Biochemist: The target is a bacterial DUF2853 family protein: MSKFDEKLATYEAALKKIDSKADMDLLRKVTKGLGPSIYNNDSNKVACSQKSEMERLVKNFCVKKLGVDQAAGEKAAAEVCAQYTERSKHRPVFYYLVVKNLGKESVYA

The starting antibody Fv, with heavy (HC) and light (LC) chains each numbered sequentially, is: VH: QITLKESGPTLVKPTQTLTLTCTFSGFSLDSIFEAVSWIRQPPGKALEWLASIWMSDNNYYNPSLKSRLTVTKDTSKNQVVLTMTNMDPVDTATYYCAREYDSRLDYWGQGTLVTVSS VL: DIQMTQSPSSLSTSVGDRVTITCRASQDVRNILAWYQQKPGKAPKLLIYSATSLQSGVASRFSGSGSGTDFTFTISSLQPEDVATYFCQQSFYDPETFGQGTKLEIK

Structural biologist: All structures and binding effects here are predicted from modelled interfaces, not measured.

Biochemist: Is the HC D102L variant going to bind the target worse?

Structural biologist: Yes, it is predicted to bind far worse. HC D102, in CDR-H3, rests against target K51 and hydrogen-bonds to its backbone. Leucine's side chain cannot make that bond, which may explain the loss, though the variant has no reliable pose.

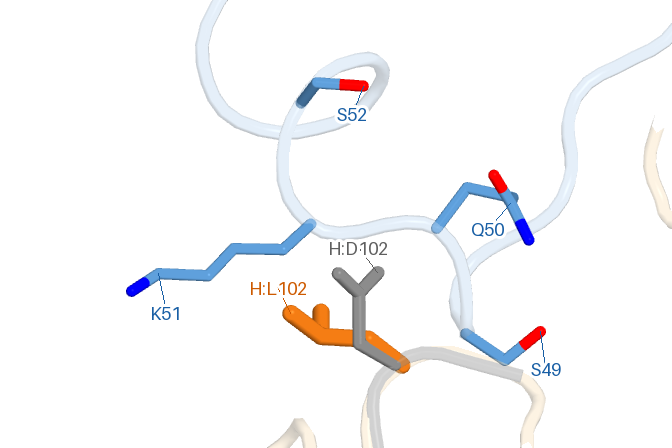
HC D102L overlaid on the earlier design's pose near target S49, Q50, K51 and S52, with the old side chain gray, the new one orange and target residues blue. Here and below, any dashes link polar atoms that lie close in one sampled model; the discussion ignores those that don't recur across predictions.

Biochemist: Is HC S52E likely to gain or lose affinity?

Structural biologist: It is predicted to lose a great deal. HC S52, in CDR-H2, only grazes target R87. Glutamate might seem a natural partner for arginine, but there may be no room for it. Its placement is too uncertain to tell.

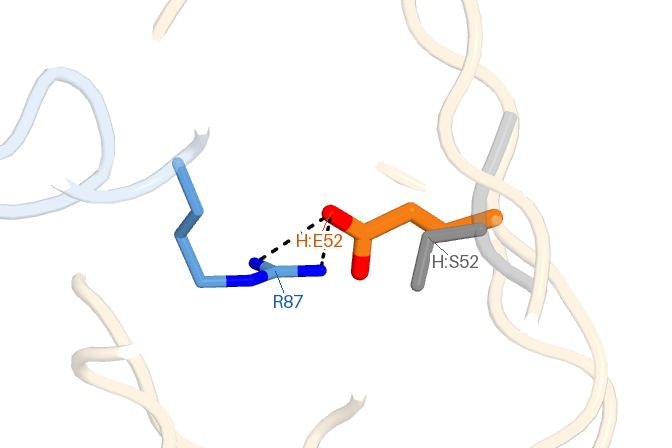
HC S52E beside target R87.

Biochemist: Does HC Y101P with LC F92L make a better binder?

Structural biologist: No, a much poorer one is predicted, with no dependable pose. HC Y101 only brushes target K51, while LC F92, in CDR-L3, lies against target K45 and A47. Proline could distort CDR-H3 and leucine could cover less surface, but their effects cannot be separated.

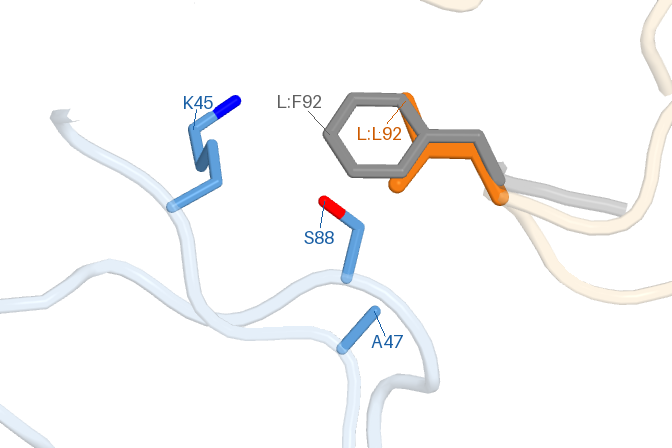
LC F92L with target K45, A47 and S88.

Biochemist: Will HC N58F with LC S91P bind worse?

Structural biologist: Yes, far worse in the prediction. HC N58 hydrogen-bonds to the backbone of target C81 and touches A82, while LC S91 scarcely reaches target R87. The new contacts are unresolved, but phenylalanine would forfeit that bond and proline may reshape CDR-L3.

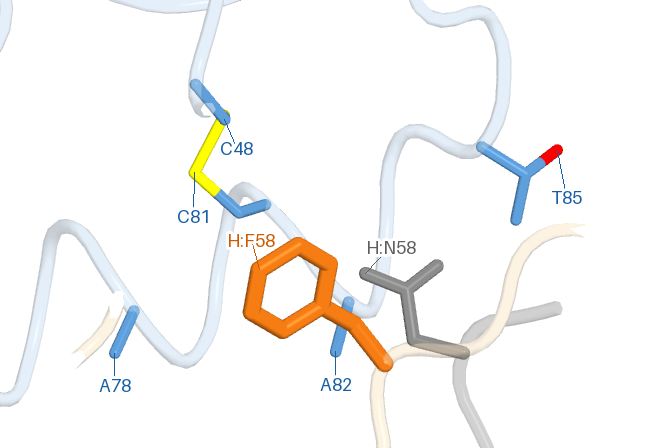
HC N58F among target C48, A78, C81, A82 and T85.

Biochemist: Should affinity rise or fall with HC S103F and LC S91F?

Structural biologist: It is expected to fall sharply. HC S103 hydrogen-bonds to target S49 and Q50, and LC S91 sits at the edge of target R87. Bulky rings in place of small serines plausibly crowd the interface, although no trustworthy pose shows it.

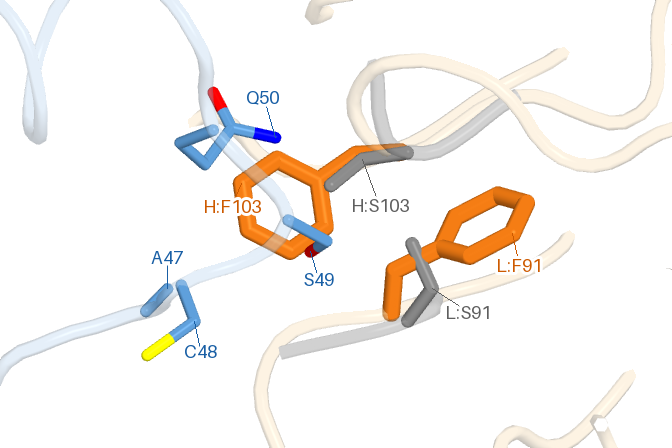
HC S103F and LC S91F overlaid on the earlier design's pose, with target A47, C48, S49 and Q50.

Biochemist: Is the version with HC Y60H and HC Y101L a better binder?

Structural biologist: No, it is predicted to be poorer. HC Y60 leans on target T85 and R87 and hydrogen-bonds to K89, whereas HC Y101 hardly meets the target. Neither replacement can be placed reliably, so the cause stays open.

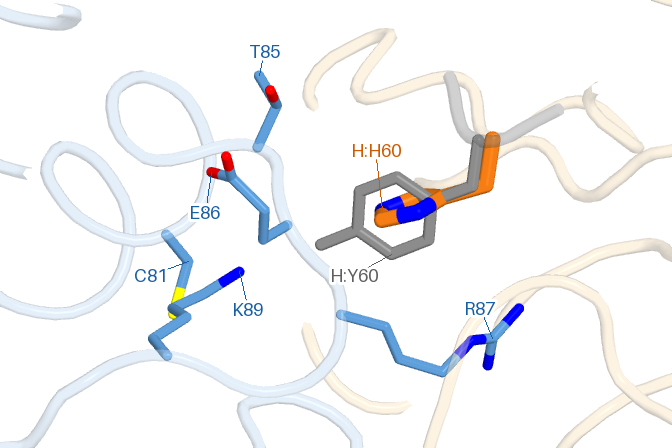
HC Y60H near target T85, E86, R87 and K89.

Biochemist: Is HC I32L with LC D94E going to weaken binding?

Structural biologist: Yes, predicted binding is weaker, so the starting sequence remains the working design. HC I32, in CDR-H1, contacts target A78, and LC D94 forms a salt bridge with target R87. Both mutations preserve chemical character, suggesting that shape or reach matters, but the new geometry is uncertain.

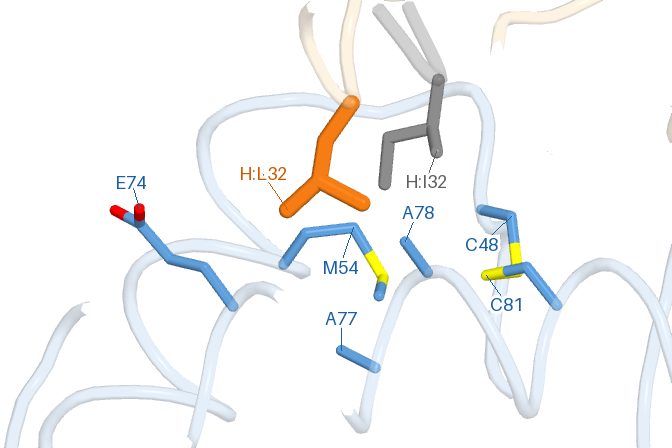
HC I32L near target M54, A77, A78 and C81.

Biochemist: Would HC N59K with LC E96L gain or lose affinity?

Structural biologist: It is predicted to gain, and becomes the working design. HC position 59 has no steady target contact before or after. LC L96 gives up the glutamate's salt bridge but still lies against target R87. Elsewhere, HC Y60 gains a bond to the backbone of target T85, while HC S103 loses its bond to target Q50 and LC R30 its packing against target D42. With HC E100 and LC D94 nearby, target R87 may not need another acid, though either mutation could supply the gain.

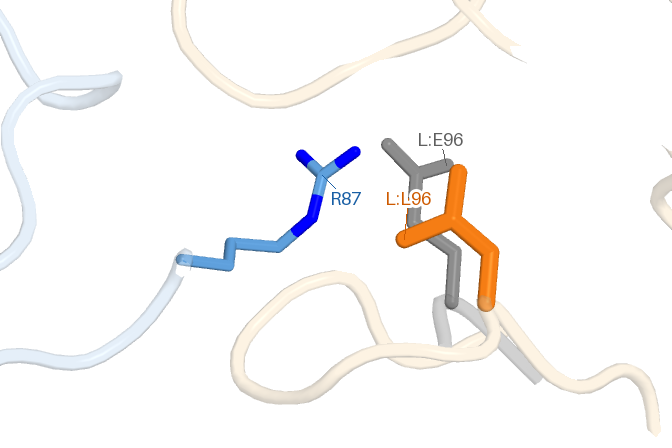
LC E96L beside target R87.

Biochemist: Is the LC D28I version better than this working design?

Structural biologist: Yes, it is the better predicted binder, and the mutation is kept. In CDR-L1, LC D28 only skims target N41, and isoleucine only skims target D42. The aspartate lies near that acidic residue in the starting model, so relief of repulsion is plausible. LC R30 also regains its packing against target D42, HC S56 meets target A82 and HC Y60 meets target E86, while LC F92 leaves target S88.

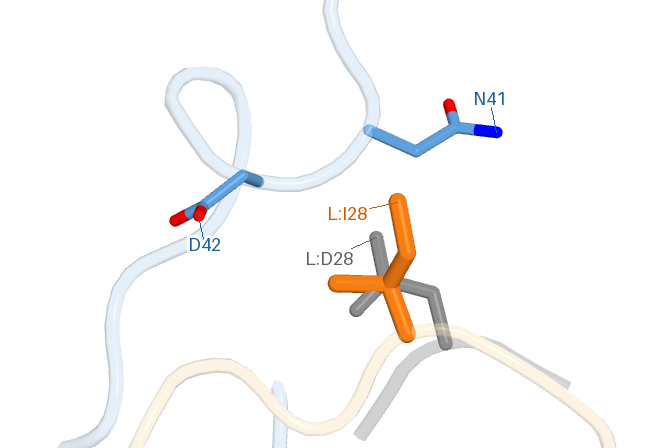
LC D28I with target N41 and D42.

Biochemist: Will adding HC S56L and HC Y60N make binding worse?

Structural biologist: No, predicted binding improves, and both carry forward. HC L56 reaches target A78 as well as A82, and these helical alanines should suit a nonpolar side chain. HC N60 keeps the bond to the backbone of target T85 but sheds the tyrosine's packing. HC S52 gains a hydrogen bond to target R87 and LC F92 returns to target S88, although HC N58, D102 and S103 each lose some contact. Neither mutation can take the credit alone.

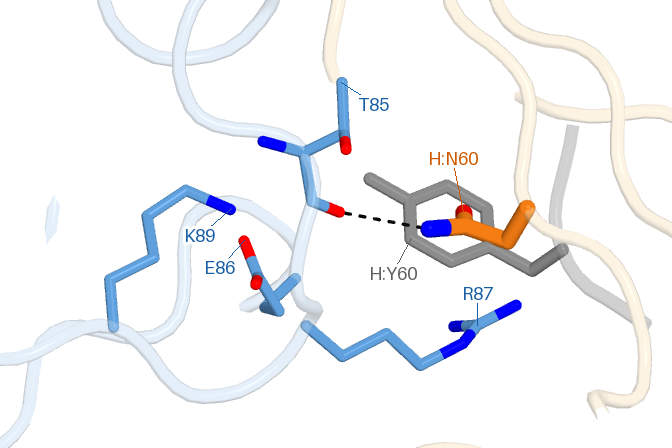
HC Y60N with target T85, E86, R87 and K89.

Biochemist: How do you assess HC N60E with HC S103V: gain or loss?

Structural biologist: A predicted loss of affinity. HC E60 trades the backbone bond at target T85 for a salt bridge with R87. HC V103 sits against target S49 and Q50 and bonds backbone to backbone with S49, but lacks serine's hydroxyl. The new contacts look reasonable, so perhaps the hydrogen bonds they replace are worth more.

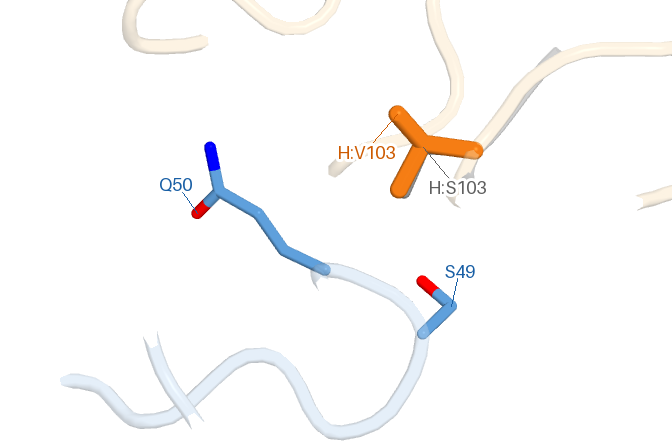
HC S103V with target S49 and Q50.

Biochemist: Does LC I32V with LC D94L beat the working design?

Structural biologist: No, it is computed to bind far more poorly. The shorter LC V32 nearly loses touch with target Q50, and LC L94 stays against target R87 without the salt bridge. Despite new backbone bonds elsewhere, HC S52 loses its bond to target R87, HC W54 its packing against target S49, and LC N31 its bond to target Q50. The missing charge is a likely contributor, but it is not isolated.

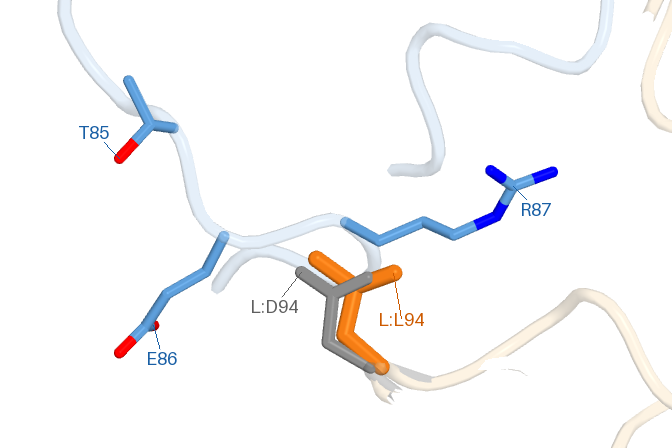
LC D94L near target T85, E86 and R87.

Biochemist: Is HC N58G with LC S91F going to bind worse?

Structural biologist: Yes, far worse by prediction. HC G58 retains little of the asparagine's contact with target A82, and LC F91 engages target R87 no more than serine does. The HC W54 contact with target S49 and the LC N31 bond to target Q50 disappear here too. A looser CDR-H2 or a crowded CDR-L3 could be responsible.

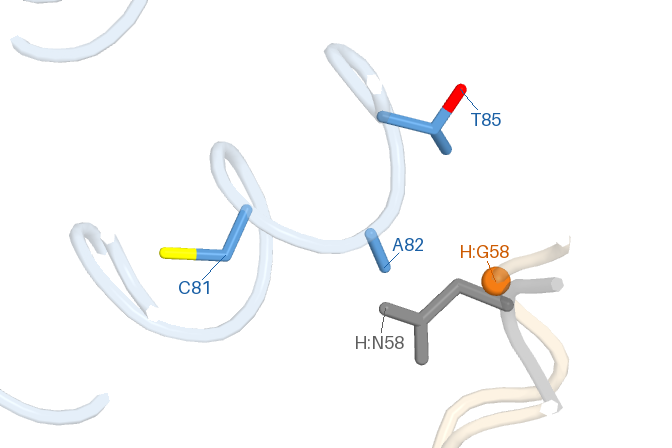
HC N58G with target C81, A82 and T85.

Biochemist: Is LC L96W likely to raise or lower affinity?

Structural biologist: It is expected to lower it greatly. Tryptophan still lies against target R87, and HC Y101 gains a hydrogen bond to target K51. However, HC W54 comes away from target S49, and LC R30 and N31 lose their bonds to target Q50. I infer that the large ring shifts the fit across the interface.

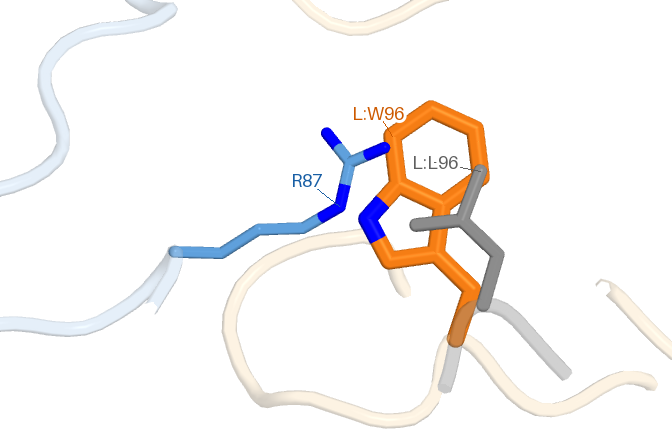
LC L96W beside target R87.

Biochemist: Is the variant with HC N58D and LC R30Y a better binder?

Structural biologist: No, its predicted binding is much poorer. HC D58 keeps the contact with target A82, though it adds a charge. LC R30 forms salt bridges with target D42 and E53 and hydrogen-bonds to Q50 and the backbone of D42 and K45. Tyrosine contacts target N41 and D42 and bonds to their backbone, but cannot pair charges. Losing that network probably hurts, though the HC mutation may contribute.

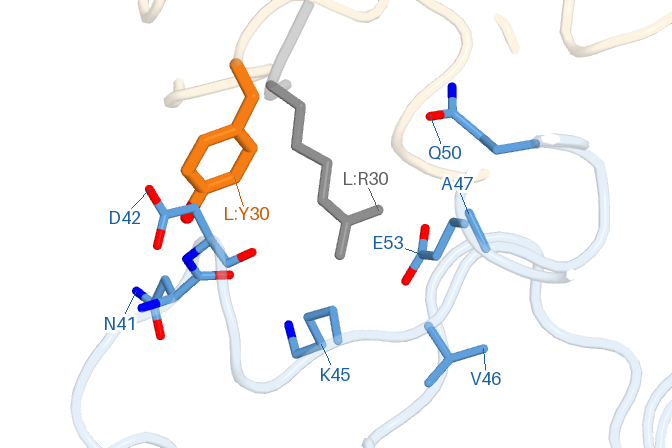
LC R30Y among target N41, D42, K45, Q50 and E53.

Biochemist: Which design comes out best overall?

Structural biologist: The one carrying HC S56L, N59K and Y60N with LC D28I and E96L. It has a confidently modelled interface and is predicted to bind far better than the start. Its sequence is: VH: QITLKESGPTLVKPTQTLTLTCTFSGFSLDSIFEAVSWIRQPPGKALEWLASIWMLDNKNYNPSLKSRLTVTKDTSKNQVVLTMTNMDPVDTATYYCAREYDSRLDYWGQGTLVTVSS VL: DIQMTQSPSSLSTSVGDRVTITCRASQIVRNILAWYQQKPGKAPKLLIYSATSLQSGVASRFSGSGSGTDFTFTISSLQPEDVATYFCQQSFYDPLTFGQGTKLEIK

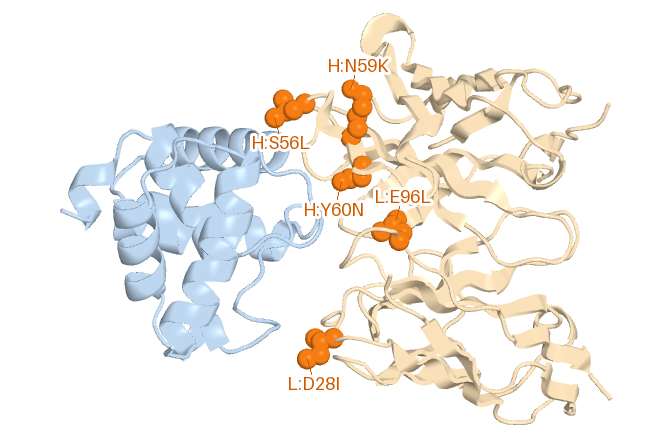
The whole final complex, with the target pale blue, the binder pale orange and side chains that differ from the start as orange spheres.

Biochemist: What does this target want from a binder?

Structural biologist: Around target R87, the predictions favor a mixed setting: acids at HC 100 and LC 94, serine at HC 52, and a moderately sized nonpolar residue, leucine, at LC 96. Near the target's acidic D42 and E53, they favor arginine at LC 30, with uncharged isoleucine instead of aspartate at LC 28.

Along target S49 to K51, they favor hydrogen bonding from HC D102, HC S103 and LC N31, flanked by nonpolar contact from HC F33, HC W54 and LC I32. HC I32, L56 and N58 cover the target helix at A78 and A82, HC N60 bonds to the backbone of target T85, and aromatic LC F92 spans target K45, A47 and S88.

They argue against leucine at HC 102, glutamate at HC 52 and tryptophan at LC 96. Variants replacing HC N58, HC S103 or LC S91 also fare poorly, although that evidence, like that for LC R30 and D94, comes only from paired mutations.